User: The target is a bacterial thioredoxin family protein: MQQDQATPIVNNQNQAEPSKQAGEYLAFSEQAFNSSTNQRILFFHAPWCPQCRDLDKDISANTVPAGVTIFKTDFDSSQDLKKKYGVTQQTTVVLVDSNGNLVKKFVAYDSPTLKSVVTNLL
The starting minibinder is: NSEEEELEKLFKKVLKKVSKKQGYSEEDVKLVEKAYRDNPEYRKILENLLKEIKEVLENEDEDNEEELEGVLISFKDLVEYMLKEIKEQQ

Predicted structure:
Amino acid sequence: MQQDQATPIVNNQNQAEPSKQAGEYLAFSEQAFNSSTNQRILFFHAPWCPQCRDLDKDISANTVPAGVTIFKTDFDSSQDLKKKYGVTQQTTVVLVDSNGNLVKKFVAYDSPTLKSVVTNLL
Amino acid sequence: NSEEEELEKLFKKVLKKVSKKQGYSEEDVKLVEKAYRDNPEYRKILENLLKEIKEVLENEDEDNEEELEGVLISFKDLVEYMLKEIKEQQ
């Protein structure tokens, strides 16, 4: 996604203070997760789950809030992350702090919308 | 190989439990068991879930009902996805 193209361009030296970063929806990778300065949410998604596909579509069709990155995280293969954050059910979303520690967990299975994720985690 | 036998025994036990709760027919249970044996992709996903179920069961020292319910919902939903896919091929 070209979210960077919609945000202030760094070449504009007239801004003295950092502005909020654009909201992002990215595939999970250790590099993107560890380098992010946004609030970080992991979305545990399984392709065989209709509720996961509904949430995926809803996030993609809407705008992730500024200052937030949602990481689409593969439920089937992310055993270490699921163990770390106590995730057992697909369509679970997890908010972490700047150190990557669990802040809050929400099972979005019954309400698979971006609005629900924002309301319950932020 | 011994882990594979252990996981297959757990699979049958969990499938039996989920089947009774959800009301699956004997024919549907046989379809799922056949897919577990014959489809490597379903088998891999199911085995990962079974390992998670095993870990939750081994931590039975405290009240873990919520964790167990979560992994069983995942197992049930995967089984129902498999049944839908199998029946659409018929």
How does it sit?

Reply: It binds through two helices. On helix 3, Ile45 and Asn48 meet the target's Asp76, and Glu52 pairs with its Lys82. Helix 4 lies along the target's Thr88, Gln89 and Gln90, reaches its Phe75 and Tyr109, and sets Leu78 and Tyr81 against its Trp48. All structures and binding outcomes here are computer predictions, not measurements.

User: The first mutant changes Gly70 to Leu, Ser74 to Gln and Leu78 to Trp. Gly70 grazes the target's Thr88 and Gln89, Ser74 touches its Phe75 and hydrogen-bonds to its Thr88 backbone and Gln90, and Leu78 meets its Trp48. Does the grip weaken or strengthen?

Reply: It is predicted to weaken greatly, and no reliable pose emerges. Three larger side chains may crowd the interface, but their effects can't be separated. The starting design remains the template, the best so far, on which each mutant is built.

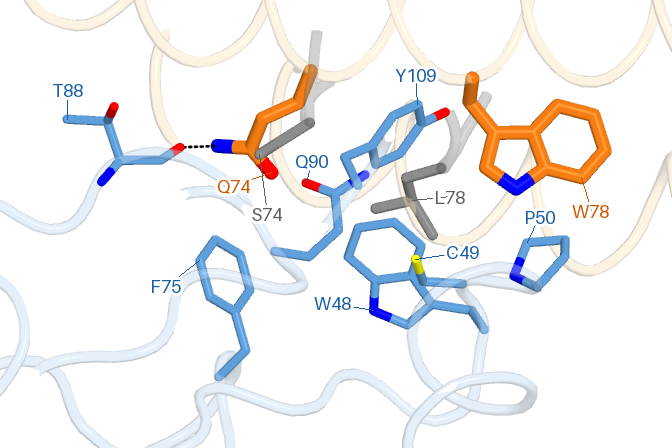
Ser74 to Gln and Leu78 to Trp near the target's Trp48, Phe75, Thr88 and Gln90, with old side chains gray, new ones orange and target residues blue. These views use one predicted model apiece and draw its polar contacts as dashes; some don't hold up in repeat predictions, and the text doesn't count them.

User: The binder's own Gln89, on helix 4, has no lasting target contact. Does Gln89 to Ala undermine the template?

Reply: No, predicted binding keeps pace. Alanine makes no stable contact either, and the template stays.

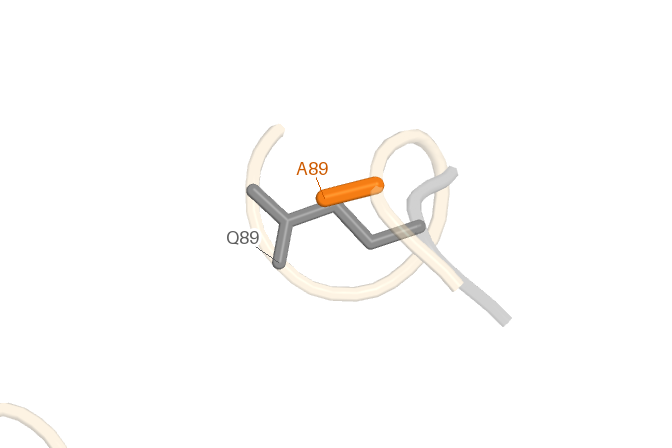
The binder's Gln89 to Ala, with no target residue near enough to draw.

User: Leu78 rests against the target's Trp48. Is Leu78 to Phe worth pursuing?

Reply: Yes, it is predicted to bind better and becomes the template. Phenylalanine meets the same tryptophan, and its flat ring probably covers the indole more fully than leucine does.

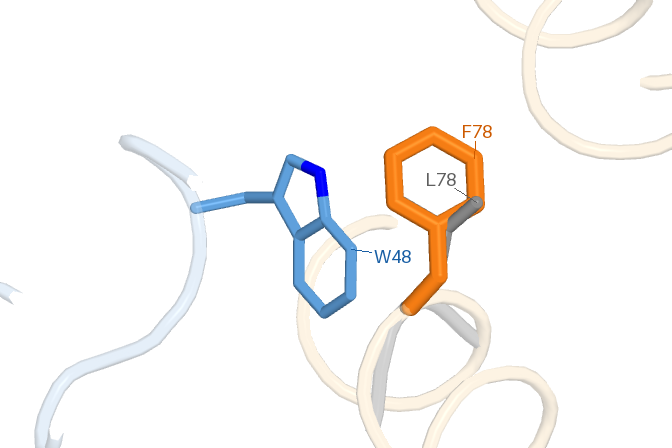
Leu78 to Phe beside the target's Trp48.

User: Ile45 leans on the target's Asp76. Does binding get worse or better with Ile45 to Thr?

Reply: Worse, by prediction, so Ile45 stays. Threonine only brushes the target's Asp76 and Trp48. Being smaller and more polar, it probably fills the space less well.

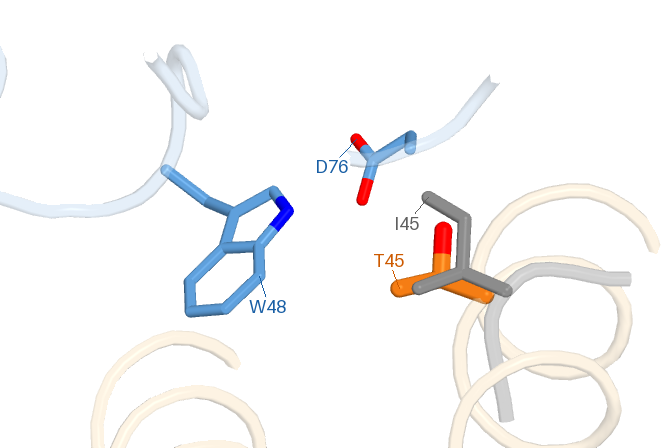
Ile45 to Thr near the target's Trp48 and Asp76.

User: Glu52 forms a salt bridge with the target's Lys82. What does Glu52 to Ala do to the grip?

Reply: The modelled grip is essentially unchanged, and the template stands. The bridge goes, as does the contact between the binder's Ser74 and the target's Phe75. The charge pair may be worth little because water competes for both partners.

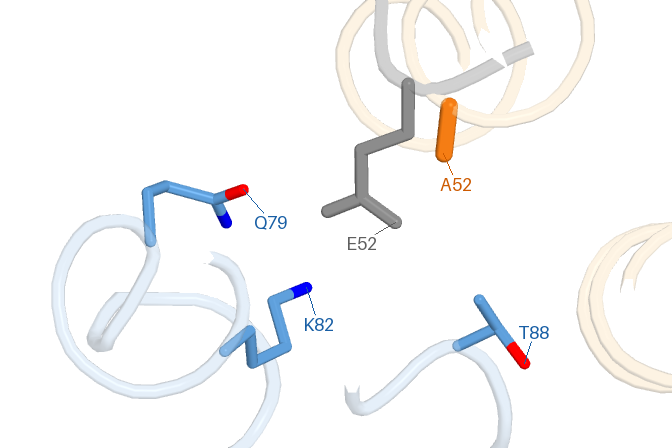
Glu52 to Ala near the target's Gln79, Lys82 and Thr88.

User: Asn59 sits in a binder loop without a steady target contact. Does Asn59 to Ser set the template back?

Reply: No, expected binding stays level. Serine doesn't engage the target either, and Asn59 is kept.

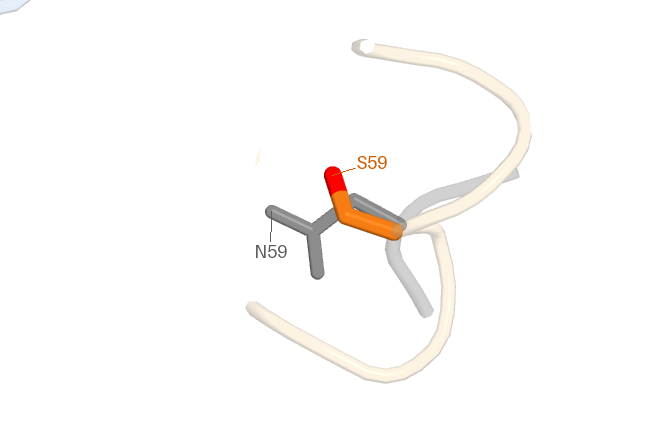
Asn59 to Ser, with no target residue in drawing range.

User: Tyr81 lies against the target's Trp48. Is Tyr81 to Val worth taking further?

Reply: No, it is predicted to bind worse and is dropped. Valine barely reaches the target's Trp48 and Pro50. The binder's Ile45 trades the target's Asp76 for Trp48, while Ile73 and Ser74 lose contact with the target's Tyr109 and Phe75, respectively. A short side chain apparently can't replace the ring.

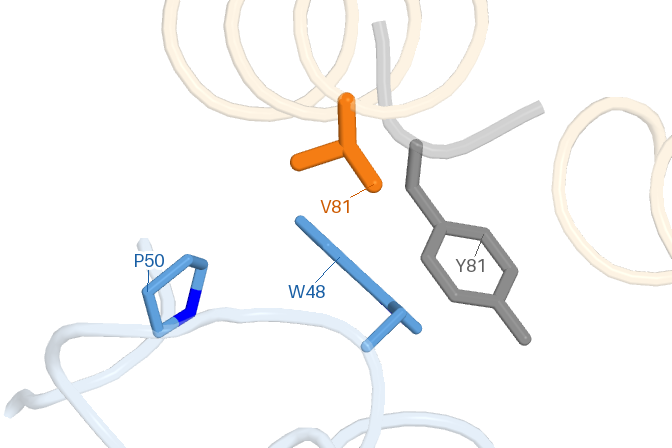
Tyr81 to Val near the target's Trp48 and Pro50.

User: Now take Glu52 to Ile, Glu67 to Gly and Ser74 to Asp together. Glu52 pairs with the target's Lys82, Glu67 touches its Thr88 and makes a backbone hydrogen bond there, and Ser74 contacts its Phe75, Thr88 and Gln90. Worse or better?

Reply: Far worse, in the prediction, so none is kept. Ile52 meets the target's Phe75 and Thr88, Gly67 just skims its Gln89, and Asp74 touches its Trp48 and Gln90, bonding to the latter's backbone. The binder's Ile73 and Asp77 lose packing against the target's Gln89 and Tyr109. Burying a charge or loosening the helix with glycine could be responsible, but neither is isolated.

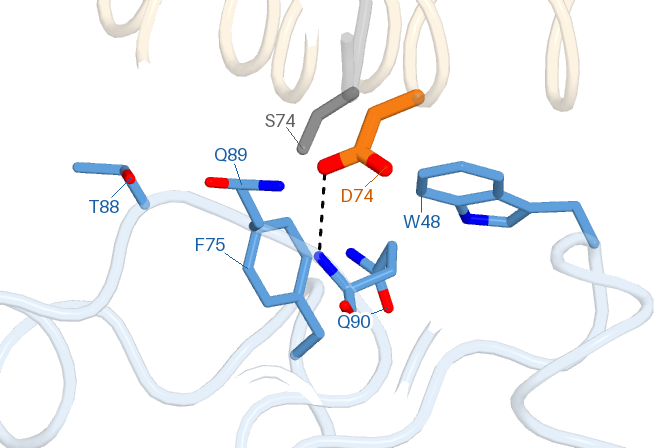
Ser74 to Asp among the target's Trp48, Phe75, Thr88, Gln89 and Gln90.

User: Ser74 touches the target's Phe75 and hydrogen-bonds to its Thr88 backbone and Gln90. Does Ser74 to Ala loosen or tighten the grip?

Reply: It tightens the predicted grip, giving a new template. Alanine keeps the Phe75 contact and loses both hydrogen bonds. However, the binder's Leu49 now reaches the target's Phe75, and Val71 gains a backbone hydrogen bond to its Thr88. A small, nonpolar, helix-friendly residue probably lets the surfaces settle together.

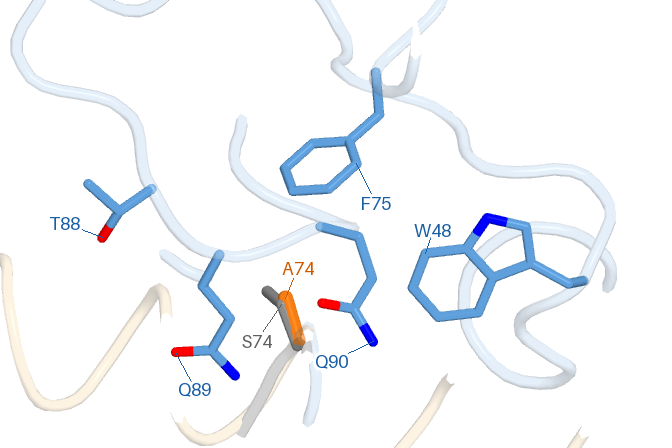
Ser74 to Ala among the target's Trp48, Phe75, Thr88, Gln89 and Gln90.

User: Phe78 sits against the target's Trp48. Does Phe78 to Trp undermine that?

Reply: Yes, computed binding falls, so Phe78 stays. Tryptophan still meets Trp48, so the contacts don't explain the loss. The double ring may be too bulky to fit well.

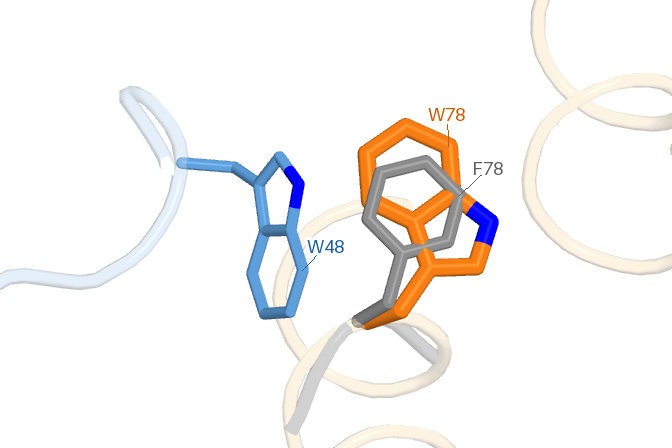
Phe78 to Trp beside the target's Trp48.

User: Glu67 touches the target's Thr88 and makes a backbone hydrogen bond to it. Is Glu67 to His worth pursuing?

Reply: Not for binding, which is predicted to be unchanged, so the template holds. Histidine keeps both interactions, though the binder's Val71 loses its bond to Thr88. The negative charge seems dispensable.

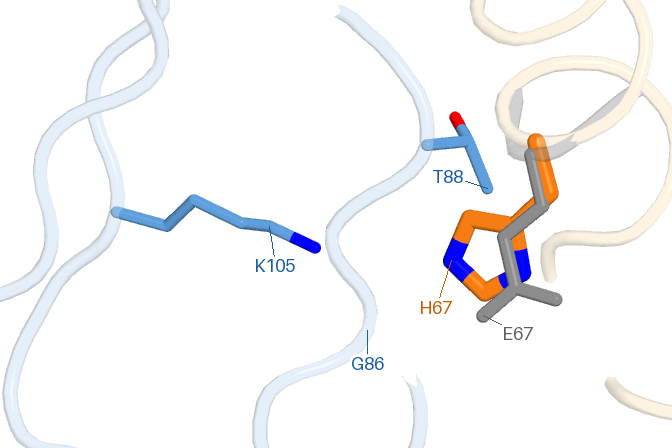
Glu67 to His near the target's Gly86, Thr88 and Lys105.

User: Consider Gly70 to Asn, Ile73 to Asp and Ala74 to Phe. Gly70 lies lightly by the target's Thr88 and Gln89, Ile73 rests on its Gln89, and Ala74 on its Phe75. Which way does binding go?

Reply: It is predicted to get far worse, and the mutant is discarded. The binder adopts a different pose, with Asn70 and Asp73 making no lasting contact and Phe74 against the target's Pro47, Trp48 and Arg53. The ring may not fit where alanine does, though the other mutations could contribute.

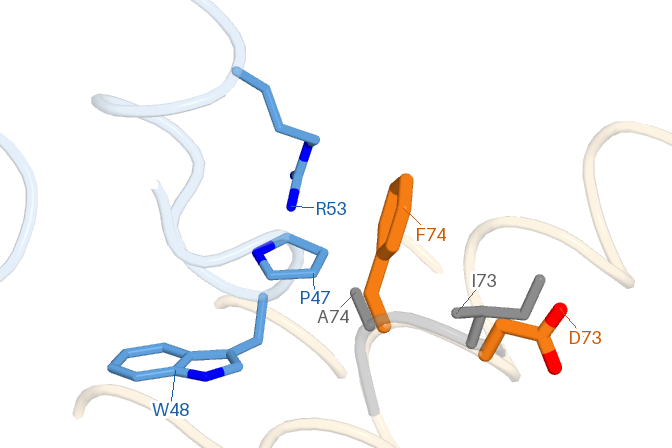
Ala74 to Phe and Ile73 to Asp near the target's Pro47, Trp48 and Arg53, with the old binder laid onto the new pose.

User: Ile45 contacts the target's Asp76. Does Ile45 to Tyr weaken or strengthen the grip?

Reply: It sharply weakens the modelled grip, so Ile45 remains. Tyrosine reaches the target's Trp48 and Asp76, and Glu52 gains a hydrogen bond to its Gln79. But the binder's Asn48, Leu49 and Val71 lose their links to the target's Asp76, Phe75 and Thr88, respectively. The ring likely wedges the surfaces apart. Together with the threonine result, this suggests a medium-sized nonpolar site.

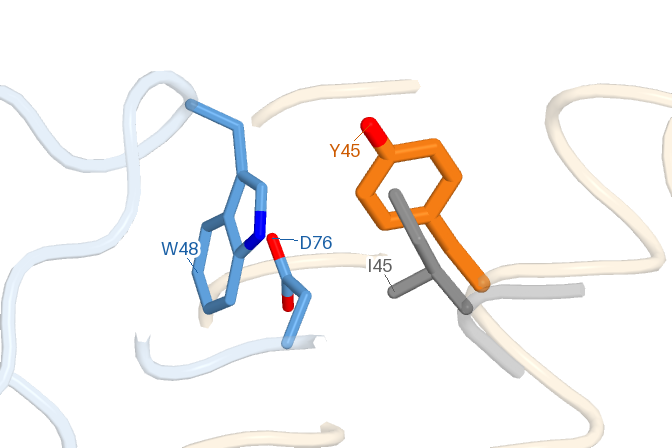
Ile45 to Tyr near the target's Trp48 and Asp76.

User: Does Phe78 to Tyr compromise what Phe78 does against the target's Trp48?

Reply: No, predicted binding keeps pace, though Phe78 is retained. Tyrosine offers Trp48 the same six-membered ring, and its hydroxyl seems neither to help nor hinder.

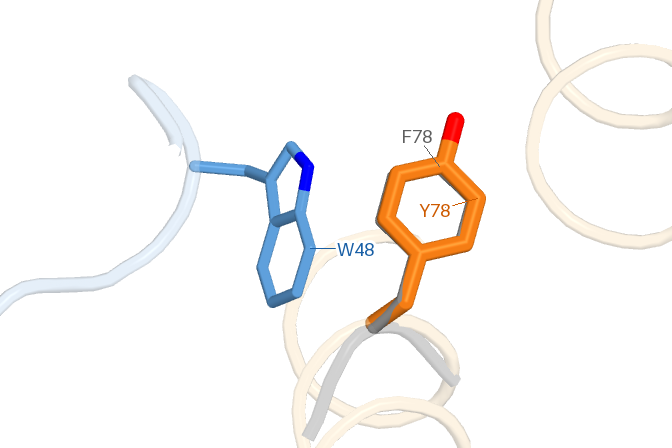
Phe78 to Tyr beside the target's Trp48.

User: Tyr81 also meets the target's Trp48. Is there anything to gain from Tyr81 to Phe?

Reply: Not in expected binding, which is about equal, so Tyr81 stays. Phenylalanine preserves the contact. Given the loss with valine, the ring appears to matter more than the hydroxyl.

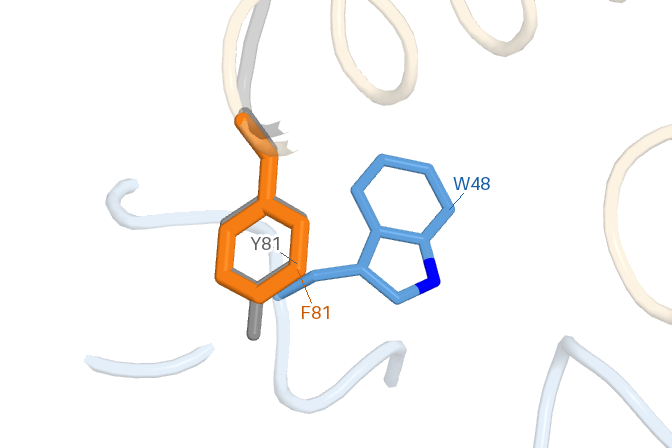
Tyr81 to Phe beside the target's Trp48.

User: Try Glu52 to Ile, Asn64 to Ala and Glu67 to Leu. Glu52 pairs with the target's Lys82, Asn64 on helix 4 has no steady contact, and Glu67 touches and backbone-bonds to the target's Thr88. Worse or better?

Reply: Better, by prediction, and this becomes the template. Ile52 nestles against the target's Lys82 and Thr88, Leu67 keeps both Thr88 interactions, and Ala64 stays uninvolved. The binder's Asn48 gains packing and a backbone hydrogen bond with the target's Gln79. Nonpolar cover around Thr88 plausibly helps, but no single mutation can be credited, and Ile52 also appears in an earlier, much poorer combination.

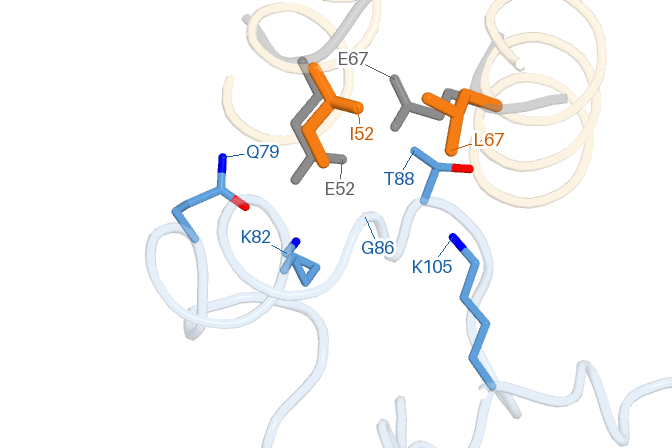
Glu67 to Leu and Glu52 to Ile near the target's Gln79, Lys82, Thr88 and Lys105.

User: Phe78 covers the target's Trp48. How does Phe78 to Asn affect the grip?

Reply: The predicted grip is far weaker, so Phe78 stays. No dependable pose is found. A small polar amide presumably can't supply the nonpolar surface that tryptophan needs.

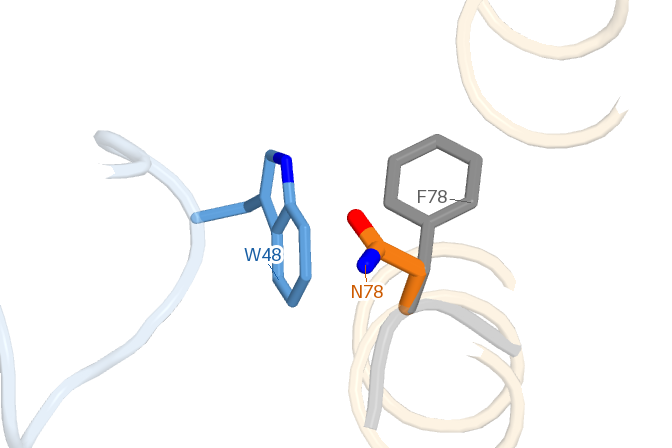
Phe78 to Asn beside the target's Trp48, with the mutant laid onto the earlier design's pose.

User: Val14, on helix 1, has no stable target contact. Does Val14 to Thr undermine the template?

Reply: No, computed binding is about the same. Threonine likewise stays clear of the target, and Val14 is kept.

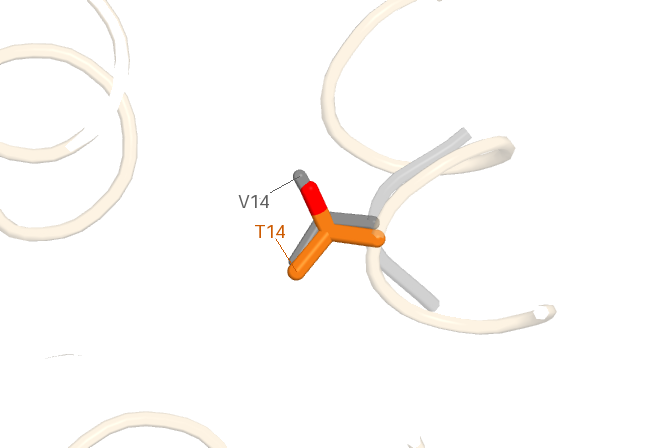
Val14 to Thr, with no target residue close enough to show.

User: Which design is best overall?

Reply: The one carrying Glu52 to Ile, Asn64 to Ala, Glu67 to Leu, Ser74 to Ala and Leu78 to Phe. It is predicted to bind far better than the start, with a confidently modelled interface.
Its sequence is: NSEEEELEKLFKKVLKKVSKKQGYSEEDVKLVEKAYRDNPEYRKILENLLKIIKEVLENEDEDAEELLEGVLIAFKDFVEYMLKEIKEQQ

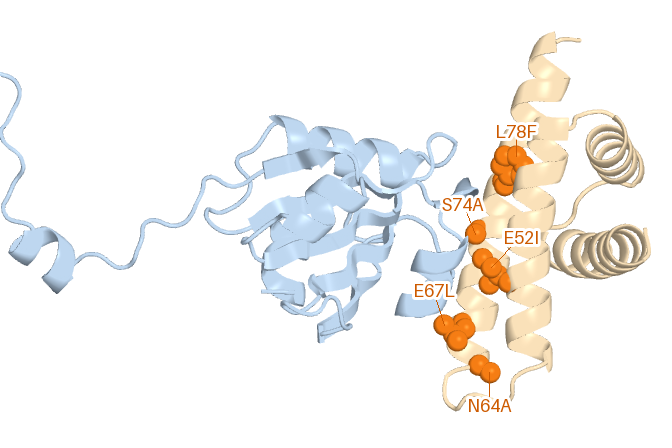
The final complex, with the target pale blue, the binder pale orange and side chains that differ from the start as orange spheres.

User: What does this target want from a binder?

Reply: The predictions favor single aromatic rings, Phe or Tyr, at binder positions 78 and 81 against the target's Trp48. They favor alanine at 74, which joins Leu49 on the target's Phe75, and isoleucine at 45 beside its Asp76. Nonpolar residues at 52 and 67 suit the patch around the target's Thr88, though that evidence comes from a combined mutant.

Other modelled contacts complete the interface, without being tested singly. The binder's Asn48 bonds to the target's Asp76 and Gln79, Glu55 pairs with its Lys83, Val71 bonds to its Thr88, Ile73 rests on its Gln89 and Tyr109, and Asp77 bonds to its Gln90 and Tyr109.

The predictions argue against Trp or Asn at binder position 78, Val at 81, and Thr or Tyr at 45. Larger or charged residues at 74 also look risky, although they appear only alongside other mutations.